Client: The target is a DUF4189 domain-containing protein from Pseudomonas: MRFAVPLMSTDMKSVYCIMTLALMIIGTQASAQTRCPMGAQAGSIQCLPDEPQSAPSAPQPTGQWHKTWGAIANNEGGDVGFAMGRLSKENAESLAVERCEGFDSGHCKVIFVVHNQCVAAATPPSGAGGISTADSKARASDRAMKLCEKTSGQSCRIALAECTDPIFEKF

My starting design is a 66-residue minibinder: MSQEQRNLIMFAQAPYQIAERRLAKGEMDPKKAREAMRYFKAMLAQAKKGNLKAAYKIFDAYLESQ

The predicted pose of the binder on its target:
Amino acid sequence: MRFAVPLMSTDMKSVYCIMTLALMIIGTQASAQTRCPMGAQAGSIQCLPDEPQSAPSAPQPTGQWHKTWGAIANNEGGDVGFAMGRLSKENAESLAVERCEGFDSGHCKVIFVVHNQCVAAATPPSGAGGISTADSKARASDRAMKLCEKTSGQSCRIALAECTDPIFEKF
Amino acid sequence: MSQEQRNLIMFAQAPYQIAERRLAKGEMDPKKAREAMRYFKAMLAQAKKGNLKAAYKIFDAYLESQ
Repeated sequence: MRFAVPLMSTDMKSVYCIMTLALMIIGTQASAQTRCPMGAQAGSIQCLPDEPQSAPSAPQPTGQWHKTWGAIANNEGGDVGFAMGRLSKENAESLAVERCEGFDSGHCKVIFVVHNQCVAAATPPSGAGGISTADSKARASDRAMKLCEKTSGQSCRIALAECTDPIFEKF
Repeated sequence: MSQEQRNLIMFAQAPYQIAERRLAKGEMDPKKAREAMRYFKAMLAQAKKGNLKAAYKIFDAYLESQ
């Protein structure tokens, strides 16, 4: 009975949903800030150089988005390290290993790298789990659960679901 | 160490790190984040000792506190 606690997955998803909504709001506002000001329409004189032409100039960007990296590391002792939102692959890998080794069960190795994607890991009570990526936490989680259940033949649970959110650089 | 123990260790550590990251970034209510970290740290300690029933009991208590 204790192994059939789908509430854990539901409560974890509820916590993730709240955190996801906050991240989505931040990203949406930042995306709006990378284009012309809302009071200046694309193709308007306020977004164009002063040129006497038949075609309007494209709006000038006020910044750019950078895709980010994440990594997962583990060891045979069951330790896991997790890094997301990093500007380089190497930094994501090093940080994941560092966090994993901070649990002192031995050397850790990177097992998964993700770039500009969401990643989810699902685990069965016994045996190997599944890791999948997708363009959203929900899709990555669904794929990871299906892979885990197919591979293990057991009921699985989501251990993590996170995205490598882009970072906005102002010009 | 059994595969169930390994999986349970990972199942405690991942949510702990997620809550810690979100607390640091201001993306989660600090009281909720610290509460989650306390529960998963306690769950991890039991899982590492091989006390799997105790680890599951701590997780069940966390779910009930939500």

How does it sit?

Consultant: Every structure and binding outcome here is computed, not measured. The binder lays its first helix across the target's strands. Binder R6 and N7 hydrogen-bond to loop backbone, R6 at target E76 and N7 at P124 and G127. Binder M10, F11, A14 and I18 cover a largely nonpolar surface including V80, F82, A159 and L160. Binder Q13 and Q17 bond to strand backbone, while R21 and R22 pair with target E162. From the second helix, L44 rests on target F103 and K48 pairs with D79.

Client: Would you expect Q13->E to help this binder engage the target?

Consultant: No, it should hinder engagement. Binder Q13 hydrogen-bonds to target D79 and the V80 backbone, whereas the mutant has no reliable pose. Glutamate cannot donate those bonds, and D79 probably repels it.

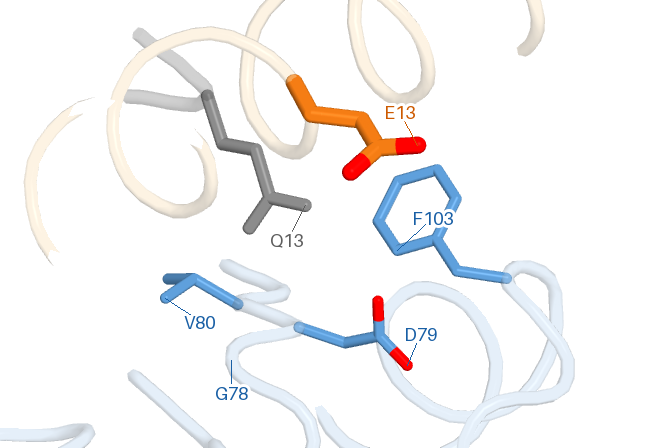
Q13->E near target D79, V80 and F103, with the old side chain gray, the new one orange and target residues blue. Throughout, dashed lines are the polar contacts of just the one model drawn; a bond that most other predictions lack is treated as absent in the text.

Client: Is the F59->Y mutant a tighter or a looser binder?

Consultant: Much tighter, by prediction. Binder F59, in the third helix, has no lasting target contact, but tyrosine lies against target R157. Binder Q3 and M10 also gain backbone hydrogen bonds. A ring with a polar tip plausibly suits arginine, and this mutant becomes the current lead.

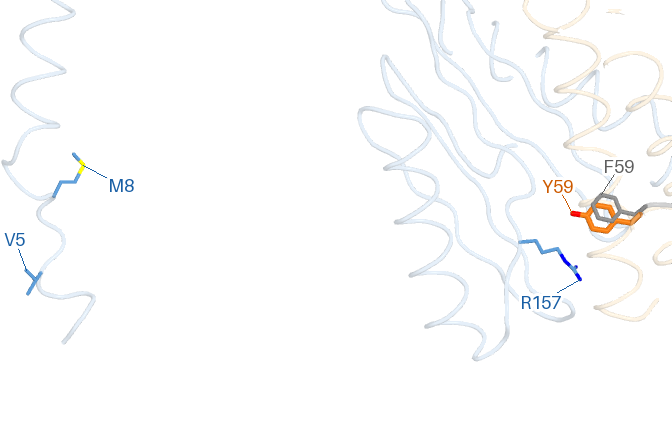
F59->Y with target V5, M8 and R157.

Client: Could N7->H/A14->Y/R22->E cost the binder some of its grip?

Consultant: Yes, the predicted grip loosens sharply. Binder H7 keeps the bond to target G127 but drops the one to P124, and E22 gives up the salt bridge with target E162. Y14 adds contacts, including F82 and E162, yet the combination still suffers. No single substitution can be blamed.

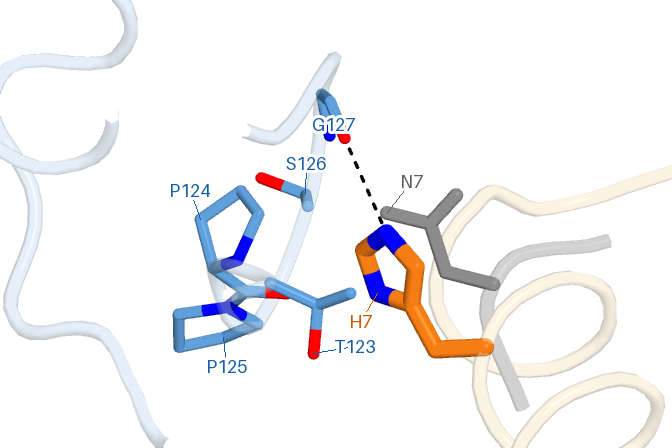
N7->H beside the target stretch from T123 to G127.

Client: If we make Q3->H/N7->S/M10->Y, do we lose affinity?

Consultant: Yes, predicted affinity falls steeply, and no dependable pose emerges. In the current lead, binder Q3 and N7 bond to the target's P124–G127 loop, and M10 nestles against V80, T123 and A159. Serine may be too short or tyrosine too bulky, but their effects cannot be separated.

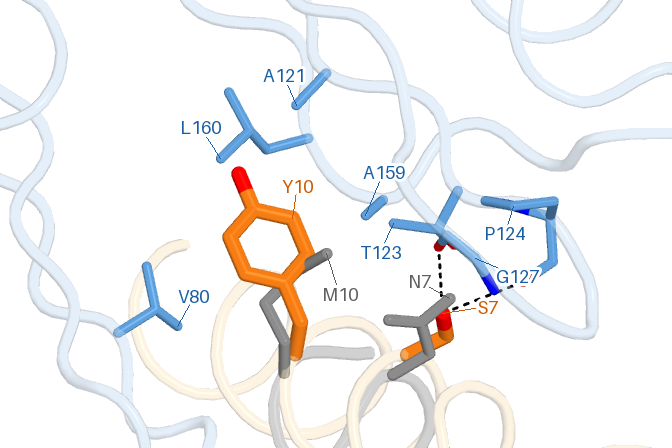
M10->Y/N7->S among target V80, T123, P124, G127 and A159.

Client: Should R6->D/N7->L/I18->V help engagement?

Consultant: No, it should hinder it badly, and the model cannot place the mutant with confidence. Leucine lacks the amide that binder N7 offers the loop backbone, aspartate brings negative charge near target E76, and valine has less reach toward L160. Any of these could contribute.

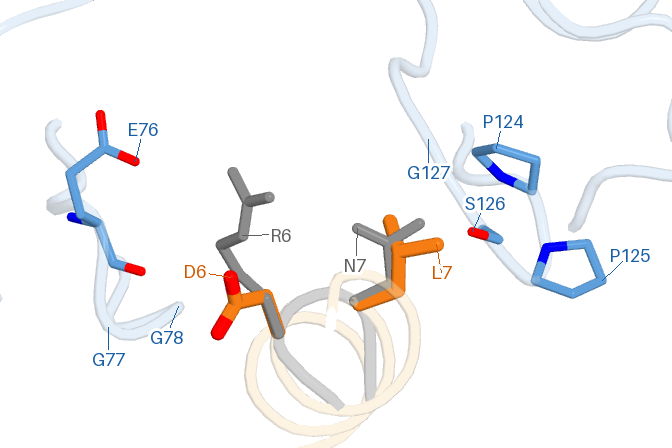
N7->L/R6->D laid onto the earlier design's pose, near target E76, G78, P124 and G127.

Client: Against the current lead, is L44->Y tighter or looser?

Consultant: Neither; predicted affinity is about level. Both side chains sit on target F103. Binder Q13 gains contact with V80, while K48 loses its bond to the F103 backbone. The ring seems tolerated, but the current lead stays.

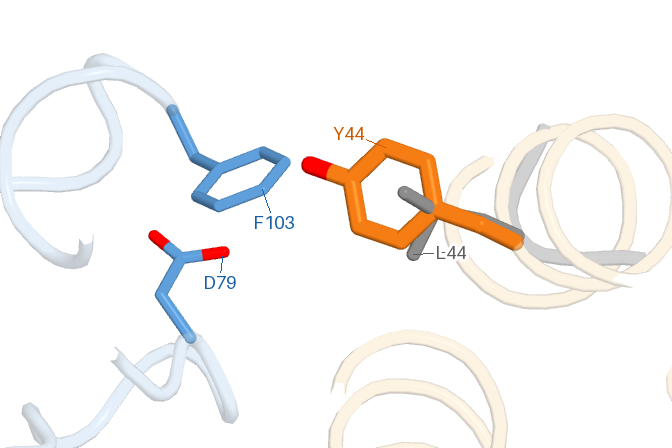
L44->Y next to target D79 and F103.

Client: Might A14->P weaken the grip?

Consultant: No, the modelled grip tightens. Proline covers target A159 and L160 as alanine does, while binder Q13 trades its bond to D79 for one to the G78 backbone. Proline often strains a helix, but here its compact ring may fill the space better or subtly reposition neighbors. We carry it forward.

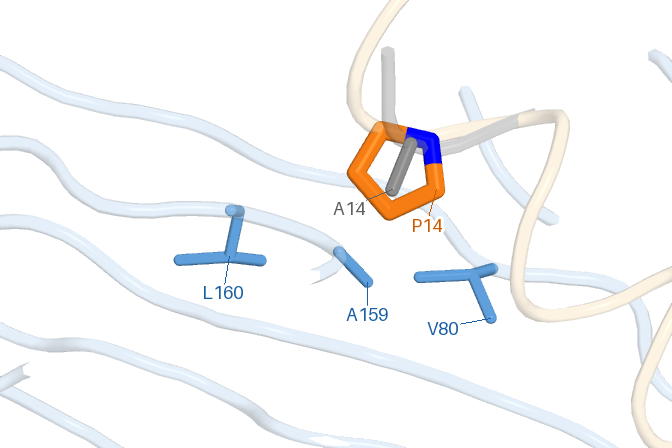
A14->P facing target V80, A159 and L160.

Client: Does R22->E/Y59->M cost us affinity?

Consultant: Yes, the predicted loss is large. Binder E22 abandons the salt bridge to target E162, M59 only grazes R157, and Q3 loses its hydrogen bonds to the loop. Removing the like charge beside target K137 evidently does not compensate, though the blame cannot be apportioned.

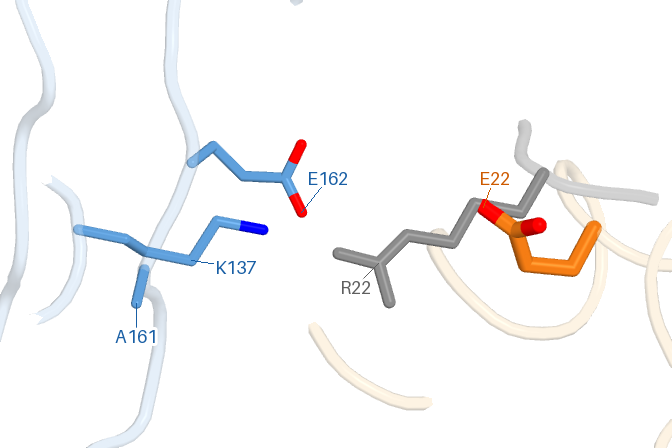
R22->E near target K137, A161 and E162.

Client: Would you expect R6->N/N7->A/L44->M to help?

Consultant: No, it should hinder engagement severely, with no trustworthy pose. In the current lead, binder R6 bonds to the backbone of target N75 and E76, and N7 to that of P124 and G127. Shortening both may release two loops at once, although the change at L44, over target F103, could also matter.

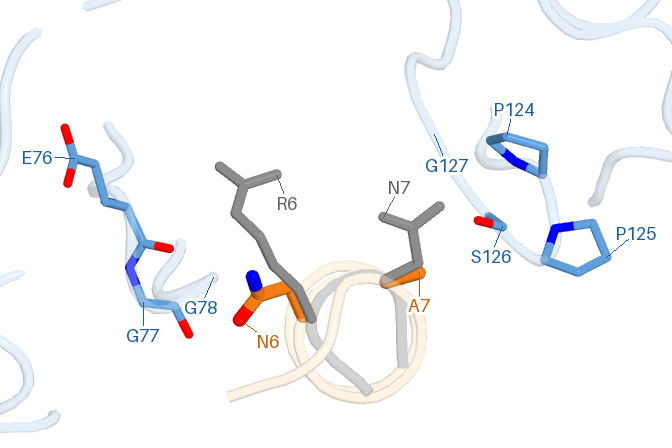
N7->A/R6->N laid onto the earlier design's pose, near target E76, G78, P124 and G127.

Client: Does going back with Y59->F make it tighter or looser?

Consultant: Looser, the prediction says. Phenylalanine also lies against target R157 here, so the contacts do not explain the drop. The hydroxyl is the only chemical difference, which suggests it contributes. Y59 stays.

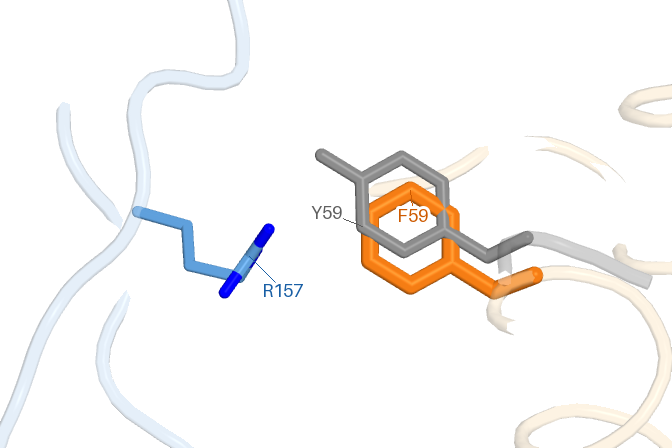
Y59->F beside target R157.

Client: Could Q17->F cost some grip?

Consultant: Yes, the computed grip loosens greatly. Binder Q17 hydrogen-bonds to the backbone of target V80 and F82. Phenylalanine leans on F82, R99 and F103 but cannot make those bonds. I infer that this strand edge needs a polar partner, despite the aromatic rings nearby.

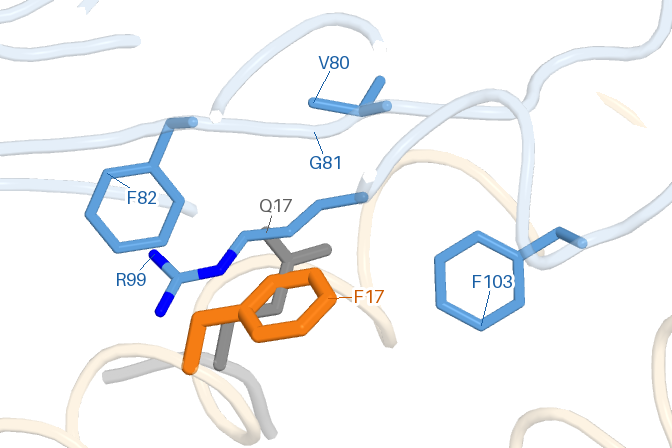
Q17->F among target V80, F82, R99 and F103.

Client: If we make Q13->S/P15->K, does affinity fall?

Consultant: No, we are predicted to gain it. Binder S13 keeps the bond to the V80 backbone and the contact with F103, but lets go of G78 and D79. Where P15 only brushes target A159, K15 lies along it and bonds to the I158 backbone. Removing a second consecutive proline may also ease the helix. Credit belongs to the pair, which joins the current lead.

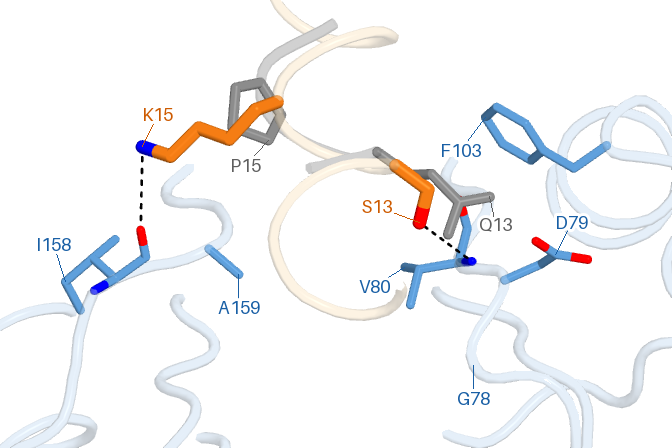
Q13->S/P15->K with target D79, V80, F103, I158 and A159.

Client: Should I9->A improve engagement?

Consultant: No, modelled engagement seems unaffected. Alanine touches target G78 as isoleucine does, so the extra bulk apparently adds little. The current lead keeps I9.

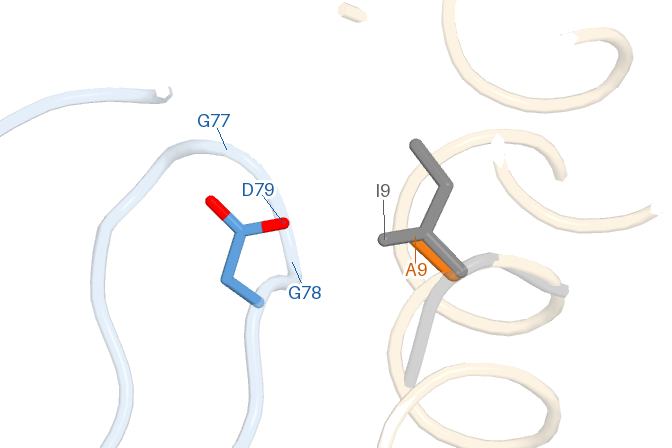
I9->A beside target G77, G78 and D79.

Client: Is K15->R tighter or looser than the current lead?

Consultant: Neither; expected affinity roughly matches. Arginine still lies on target A159 but lacks lysine's bond to the I158 backbone, suggesting that this bond is dispensable. K15 remains.

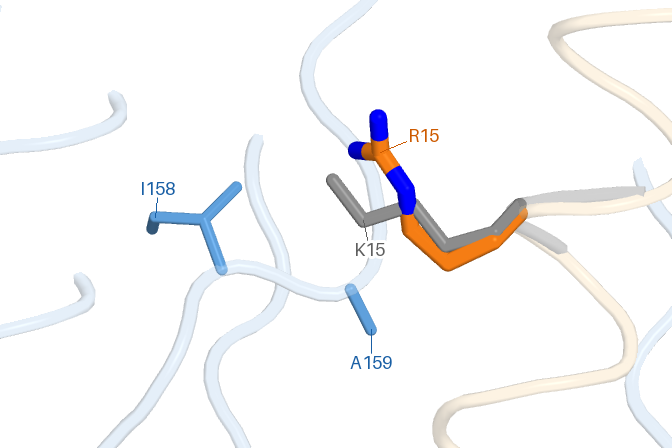
K15->R next to target I158 and A159.

Client: Could R6->M loosen the hold?

Consultant: Yes, the predicted hold weakens markedly. Binder R6 bonds to the backbone of target N75 and E76, while methionine merely skims that loop. Binder S13 and Y59 also lose their contacts with F103 and R157. Length alone seems insufficient; arginine's hydrogen-bond donors probably anchor this end of the helix.

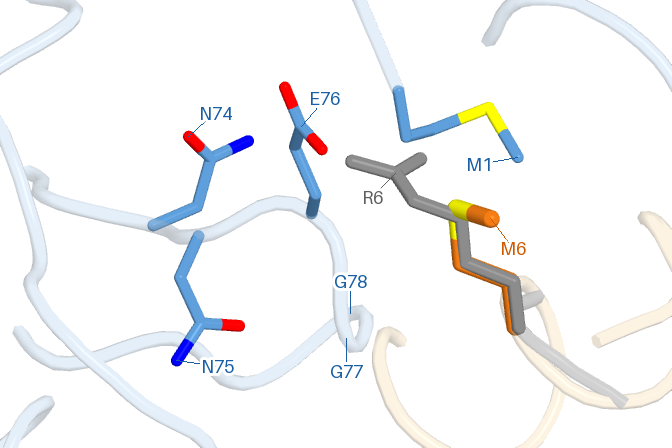
R6->M along the target stretch from N74 to G78.

Client: With F11->L/Q17->Y, do we lose affinity?

Consultant: Yes, a great deal by prediction, and the pose becomes uncertain. Binder F11 spans target R157, I158 and A159, which leucine may cover less well. Tyrosine removes Q17's backbone-binding amide, echoing Q17->F, although this pair does not isolate it.

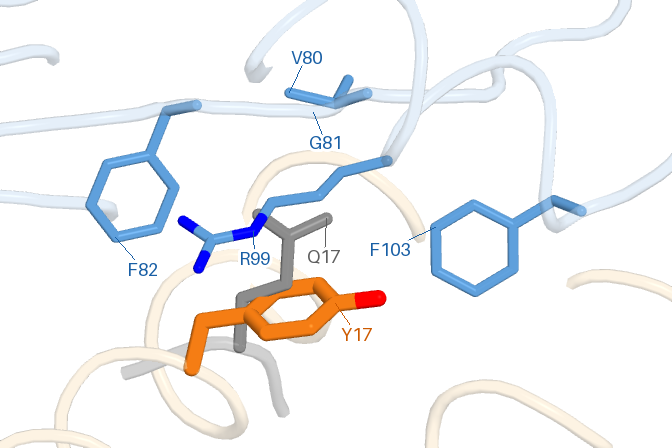
Q17->Y near target V80, F82, R99 and F103.

Client: Would you expect R22->I to help?

Consultant: No, engagement should be about unchanged. In the current lead, binder R22 sits near the like charge of target K137 without a steady salt bridge to E162. Isoleucine makes no lasting contact, so little seems gained or lost. We keep R22.

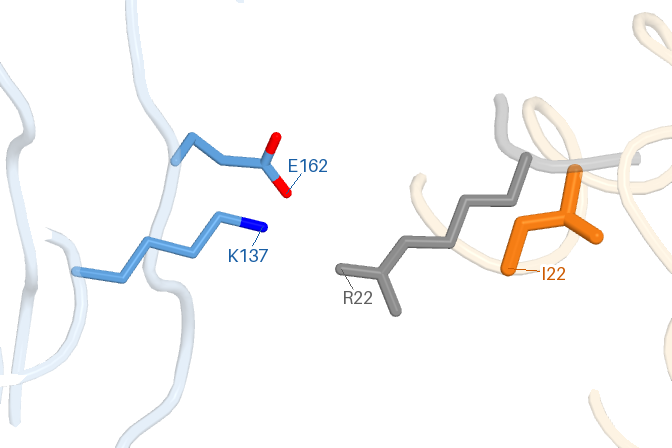
R22->I near target K137 and E162.

Client: Is the S13->E mutant tighter or looser?

Consultant: Far looser, as modelled, with no credible pose. Binder S13 bonds to the V80 backbone and touches F103. As with Q13->E, a carboxylate probably sits poorly beside target D79 and backbone carbonyls.

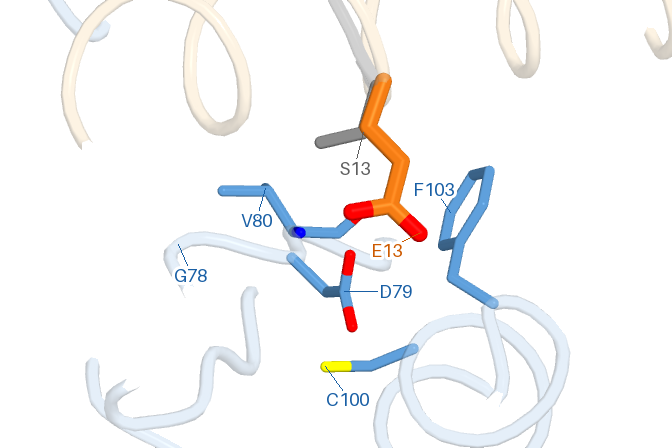
S13->E laid onto the earlier design's pose, near target D79, V80 and F103.

Client: Could L44->Y/Q46->E/Y56->E cost some grip?

Consultant: No, the predicted grip tightens. Binder Y44 keeps the F103 contact and adds a hydrogen bond to target D79. E56 forms a salt bridge with target R157, where Y56 has no steady contact, and position 46 stays off the interface. Binder Q17 loses its V80 bond. Since L44->Y alone is neutral in an earlier design, E56 is a plausible contributor, but nothing isolates it. All three are kept.

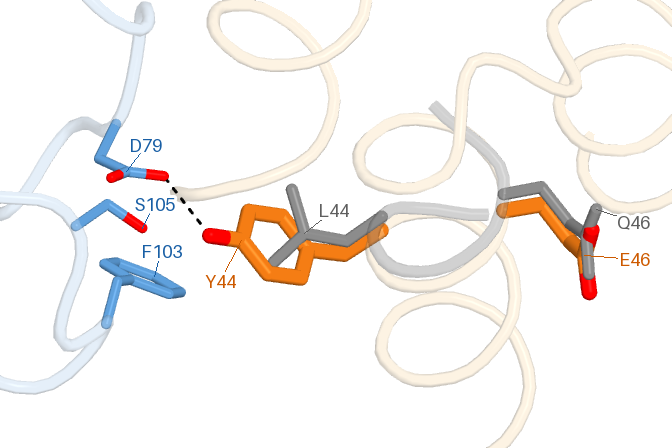
L44->Y/Q46->E with target D79, F103 and S105.

Client: Which design comes out best overall?

Consultant: That last mutant, with Q13->S/A14->P/P15->K/L44->Y/Q46->E/Y56->E/F59->Y relative to the start. It is predicted to bind far better than the starting design, with a confident interface: MSQEQRNLIMFASPKYQIAERRLAKGEMDPKKAREAMRYFKAMYAEAKKGNLKAAEKIYDAYLESQ

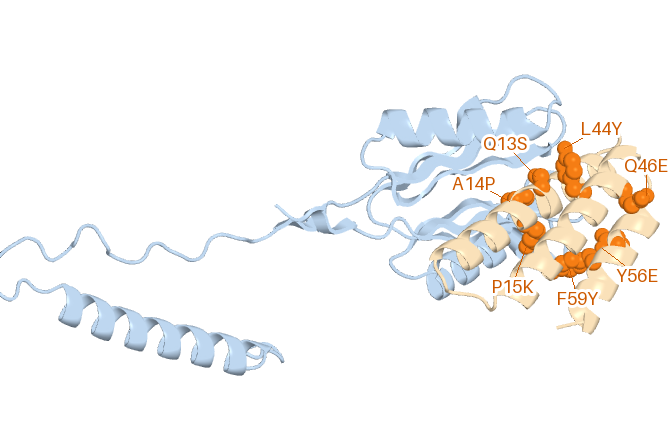
The final complex, target pale blue and binder pale orange, with side chains that differ from the start as orange spheres.

Client: So what does this target want from a binder?

Consultant: The predictions favor a first helix that hydrogen-bonds to exposed target backbone: arginine at binder position 6 for the E76 loop, glutamine at 17 for the F82 strand, and probably asparagine at 7 for P124 and G127, although N7 only changes alongside other residues. Between them, M10, F11, a compact P14 and I18 cover the nonpolar surface. Position 13 suits a neutral hydrogen-bond donor, and 15 takes lysine or arginine.

At the edges, the favored design pairs binder R21 with target E162, K25 with D165 and E56 with R157. Tyrosine is preferred to phenylalanine at 59, though it makes no steady contact in the final complex. Position 44 accepts leucine or tyrosine over F103, and 9 and 22 tolerate the nonpolar replacements tried.

The predictions argue against glutamate at 13, beside target D79, and against trading the backbone hydrogen bonds at 6 or 17 for nonpolar bulk.